Researcher: The target is a putative polyketide cyclase: MAGHTENEITIAAPVDLVWDMTNDLERWPELFSEYASCEVLSREANTVTFRLTMHPDENGKVWSWVSERTADREKLVVRARRVETGPFEYMNIVWEYEETPDGTRMHWTQDFAMKPDAPVDDAGMTDIINRNSPIQMALIRDRIEEVSCTTP

The starting minibinder is: NNELSDEELEEILEFYLEMIAEFMIDDPEAAEELQEYYREEWDEAENKEEKYEVLQRMARQFGGYSQ

Where do they meet?

Modeller: The binder's three helices meet a target helix bearing I128, R131, N132 and I135, and a loop around target E58. Its tail reaches toward target W28 and W95. All structures and binding effects here come from computation, not measurement.

Researcher: What does G64A/S66K do to the binder?

Modeller: It ranks worse. K66 trades a hydrogen bond to target Y35 for a salt bridge with target E34, while A64 loses glycine's backbone hydrogen bond to target R82. The tail may need glycine's flexibility.

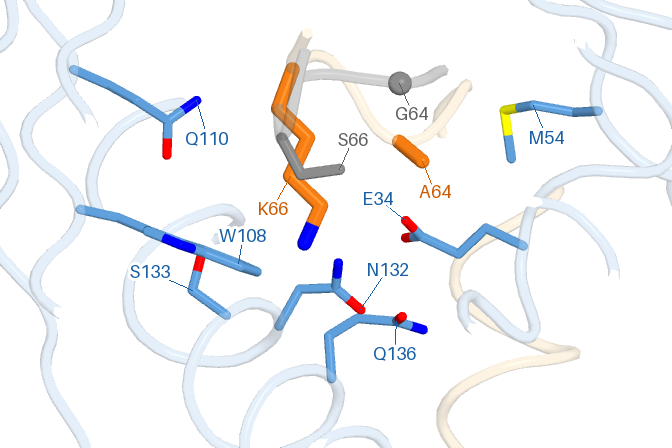
G64A/S66K near target E34 and M54, with old side chains gray, new ones orange and target residues blue. Only one of the repeated predictions is pictured each time, with dashes for its possible hydrogen bonds; a bond that most other predictions lack is treated as absent in the text.

Researcher: And L34F/R60Y?

Modeller: Computed binding goes down. F34 in helix 2 adds contact with target N59, and Y60 in helix 3 exchanges target H55 for E34 and M54. However, the tail loses hydrogen bonds to target Y35 and Q110, which may outweigh the added packing.

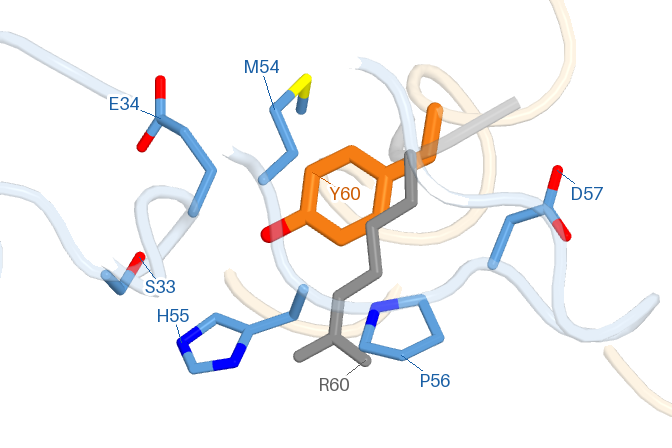
R60Y beside target E34, M54, H55 and D57.

Researcher: What about Y38F/Y65F?

Modeller: This design comes out ahead in the prediction and becomes the current lead. Both mutations remove a hydroxyl. F38 still rests against target E58, which gains a salt bridge with binder R57. F65 stays against target I128, I129 and N132, though it and binder Y16 stop hydrogen bonding to N132. Phenylalanine may suit those greasy isoleucines, but neither mutation can take sole credit.

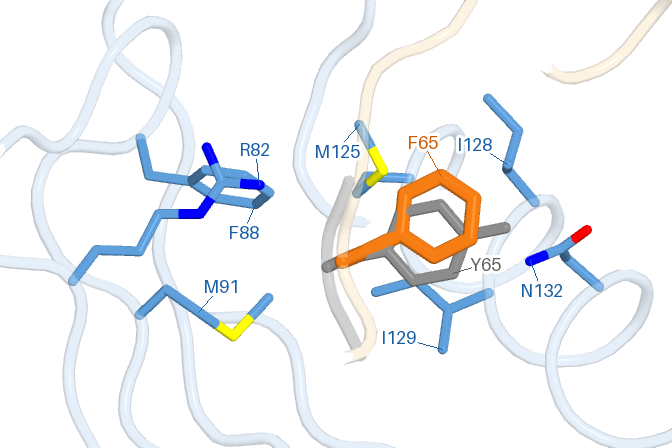
Y65F among target F88, I128, I129 and N132.

Researcher: How does F23W/F62M fare on that lead?

Modeller: It is a large predicted loss. Both phenylalanines lie against target I128. W23 keeps only target P119 and V120, and M62 merely grazes I128, suggesting that this hydrophobic patch depends on shape.

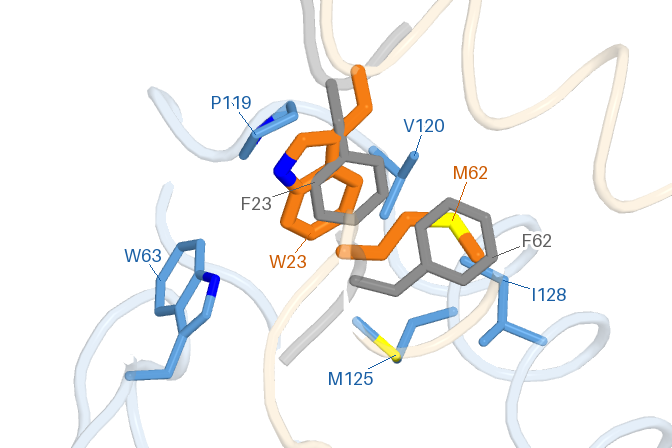
F23W/F62M around target P119, V120 and I128.

Researcher: What happens with F38I/R57N?

Modeller: It ranks far worse. The ring contact and salt bridge with target E58 both disappear, neither replacement finds a steady partner, and the binder shifts. The shorter side chains probably cannot hold that loop.

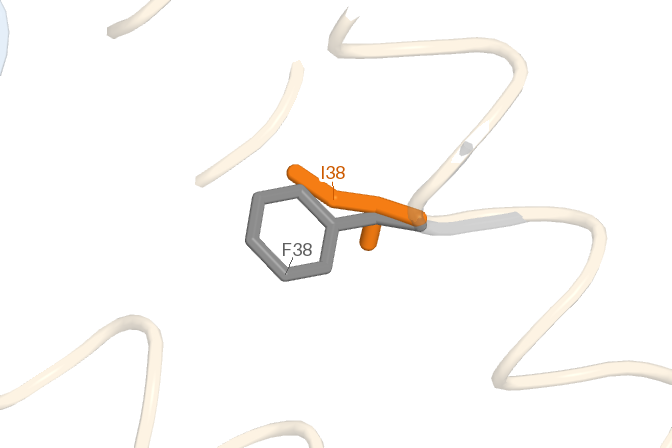
F38I, with the old binder laid onto the new pose and no target residue near enough to draw.

Researcher: And G63S/S66E in the tail?

Modeller: Computed binding drops sharply. S63 gains a hydrogen bond to target E34, but E66 puts a negative charge beside that same acid, a likely source of repulsion. Binder R60 and F65 also lose backbone hydrogen bonds.

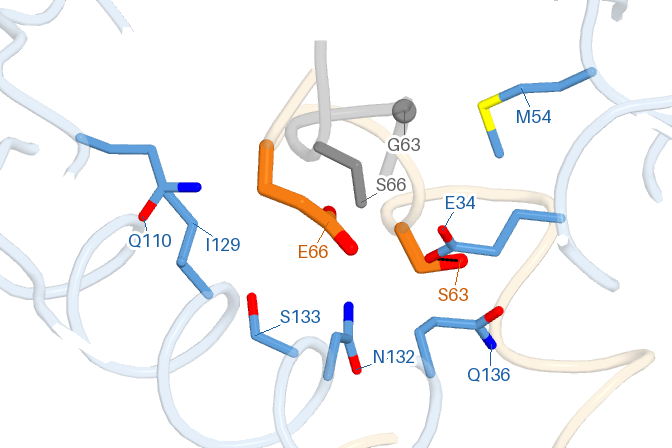
G63S/S66E near target E34, Q110 and I129.

Researcher: What does Q56M/R60Y give?

Modeller: A predicted loss. M56 lies against target I135 and Q136 but cannot keep glutamine's hydrogen bond to target S33. Y60 bonds to the S33 backbone instead, yet removes a positive charge near target D57, which may be the cost.

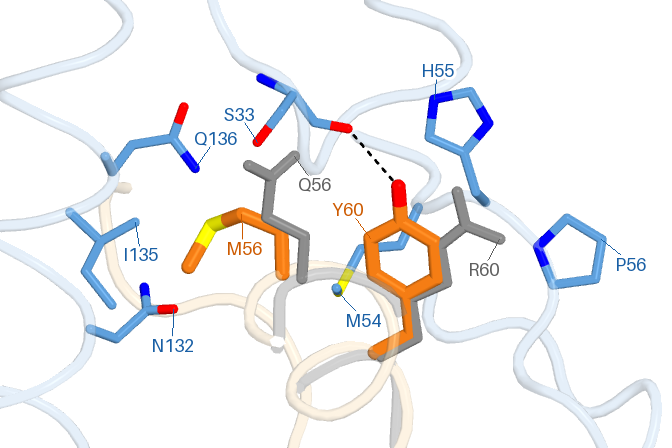
Q56M/R60Y near target S33, H55 and I135.

Researcher: How about I12Q/E22M in helix 1?

Modeller: The design falls far behind in the prediction. Q12 adds a hydrogen bond to target R131, while M22 loses glutamate's faint contact with target P119 and V120. Binder E3 loses its salt bridge to target R141, and binder F23 leaves target I128, so the helix may sit less well.

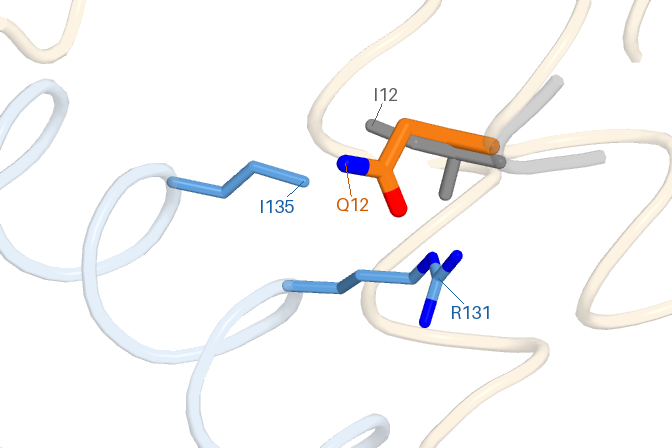
I12Q beside target R131 and I135.

Researcher: And R57L/F62M?

Modeller: It ranks far worse. The mutations remove the charge that pairs with target E58 and the ring against target I128. The predicted arrangement is too uncertain to say what the replacements touch.

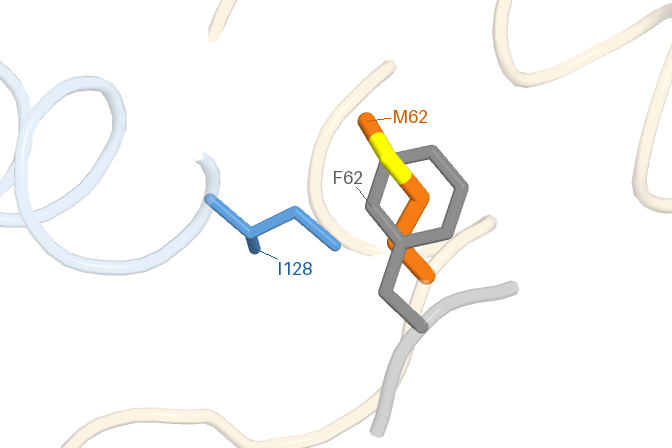
F62M with target I128.

Researcher: What about F23I/R60W?

Modeller: That is predicted to weaken binding. The smaller I23 reaches target P119 but no longer V120 or I128. W60 loses arginine's contact with target D57 and the backbone bond to target W63. Tail bonds to target R82 and Q110 also go, perhaps because the bulky ring disturbs the nearby backbone.

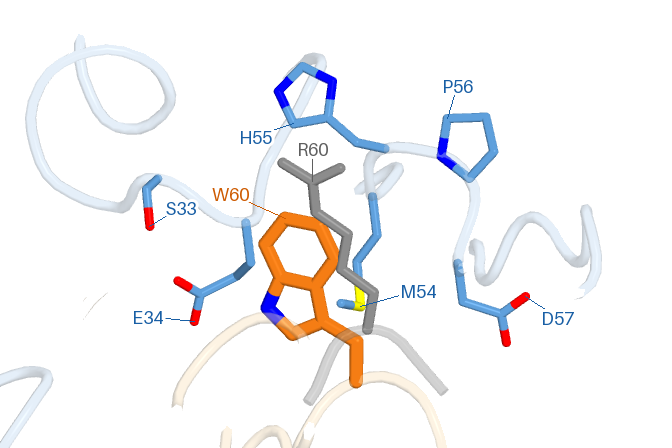
R60W beside target E34, M54, H55 and D57.

Researcher: How does L4F/F15W compare?

Modeller: It comes out behind in the prediction. Near the N-terminus, F4 gains packing against target P134 and I135, and W15 keeps phenylalanine's target partners D127, I128 and R131. But binder F23 loses target V120 and I128, and binder R57 loses its salt bridge. The extra bulk may unsettle the fit.

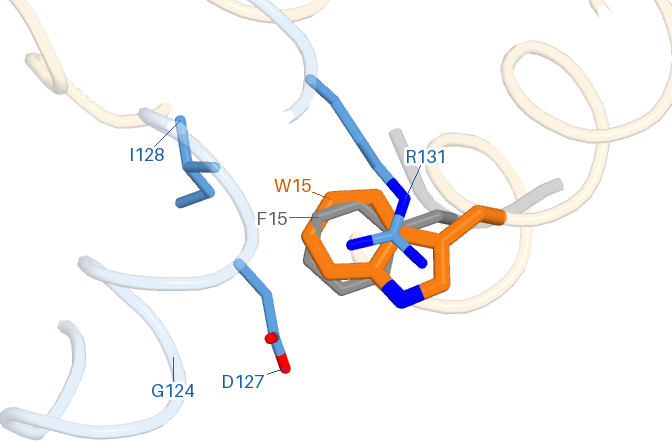
F15W against target D127, I128 and R131.

Researcher: And G64P/Q67F?

Modeller: Computed binding goes down a long way. P64 keeps the backbone bond to target R82, and F67 trades target W28 and F50 for F32, Y35 and W108. Binder R60 loses its bond to target W63. Proline might strain the tail, but these contacts don't explain so large a drop.

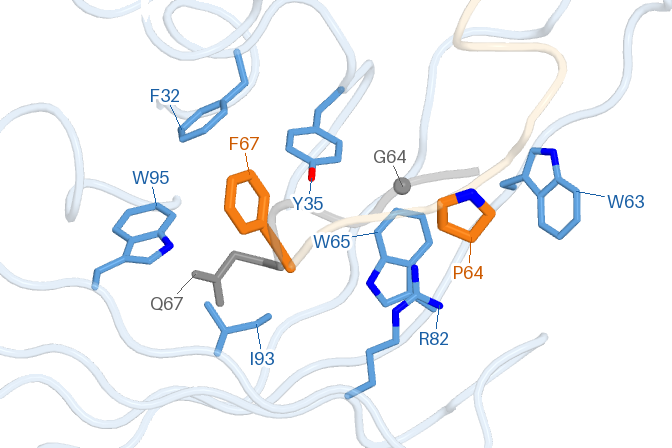
G64P/Q67F among target Y35, W65, R82 and W95.

Researcher: What follows from M19T/M24F?

Modeller: It ranks worse. T19 in helix 1 still touches target I128, and F24, like methionine, only brushes target N59. The contacts offer no clear explanation.

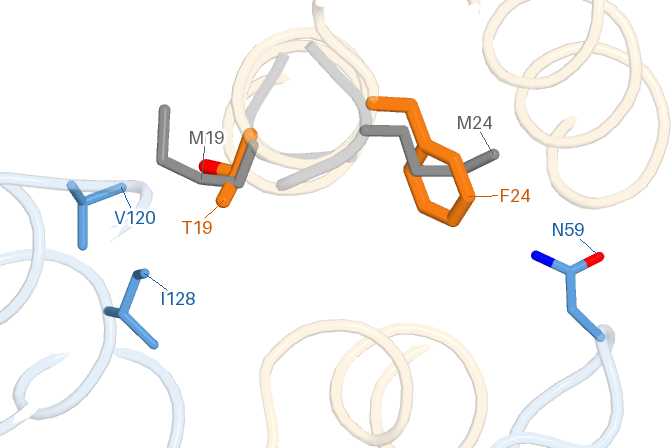
M19T/M24F with target N59, V120 and I128.

Researcher: And E3A/L34F?

Modeller: The predicted loss is large. A3 cannot form glutamate's salt bridge with target R141. F34 again adds target N59, while binder Y37 loses target E58. The missing charge pair plausibly matters, though L34F appears in an earlier losing design too.

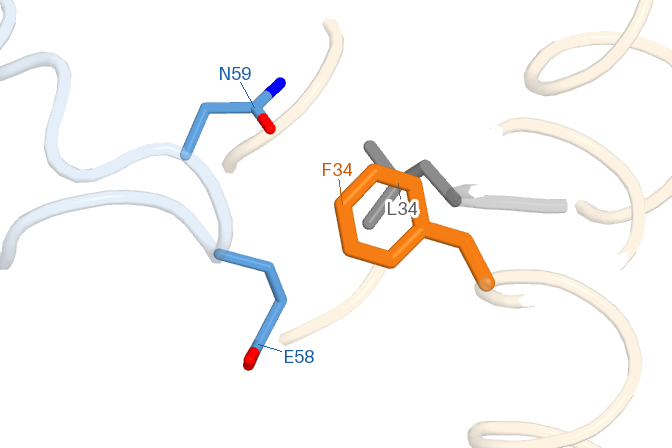
L34F beside target E58 and N59.

Researcher: What does F15H/Y16N do?

Modeller: It is predicted to strengthen binding and becomes the current lead. H15 keeps target D127, I128 and R131, and its polar ring may suit the charged pair. N16 hydrogen bonds to target N132, which tyrosine only skims in the previous lead. Binder N2 also gains a bond to the target T10 backbone. The two mutations' contributions cannot be separated.

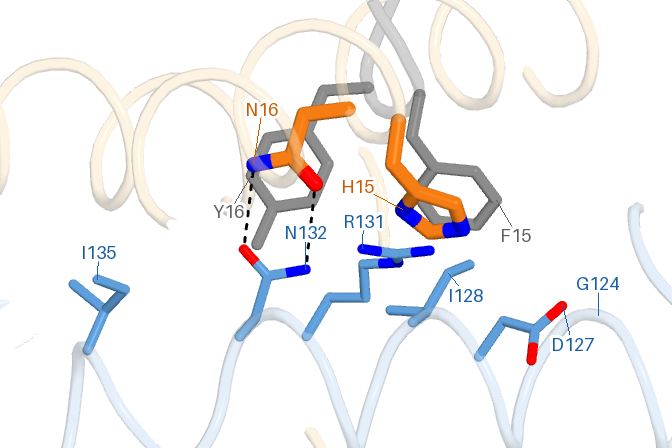
F15H/Y16N along target D127, I128, R131 and N132.

Researcher: How about Y52R/Q56M in helix 3?

Modeller: It ranks about the same, so the current lead stays. R52 keeps target I135 but loses A138 and L139, and M56 gives up the hydrogen bond to target S33. New contacts from binder F65 to target E34 and S133 may compensate.

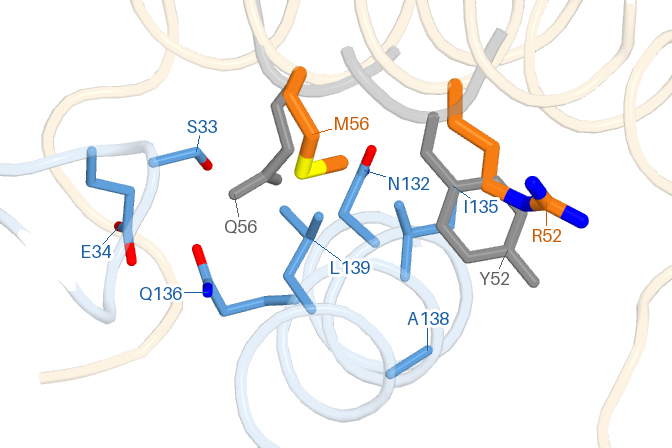
Y52R/Q56M near target S33, I135, A138 and L139.

Researcher: Which design is best overall?

Modeller: The one carrying F15H/Y16N/Y38F/Y65F, which ranks far better than the start and has a confidently predicted interface: NNELSDEELEEILEHNLEMIAEFMIDDPEAAEELQEYFREEWDEAENKEEKYEVLQRMARQFGGFSQ

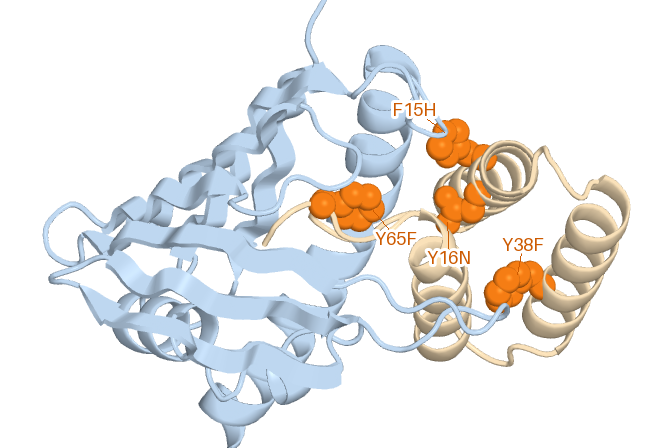
The final complex, with the target pale blue, the binder pale orange and changed side chains as orange spheres.

Researcher: So what does this target want from a binder?

Modeller: The predictions favor hydrophobic cover for target I128 from binder M19, F23, F62 and F65, and for target I135 from binder L4, I12 and L55. Along that target helix, they favor compact polar side chains at binder 15 and 16. They also favor opposite charges, with binder E3 facing target R141 and binder R57 facing target E58, beside a ring at binder 38. Binder R60 and G64 supply backbone hydrogen bonds and seem best kept, while the Y52R/Q56M pair is tolerated.

They disfavor an acid beside target E34, replacing the tail glycines, reshaping binder F23 or F62, and larger rings added just for contact. Because mutations come in pairs, these preferences for individual positions remain inferences.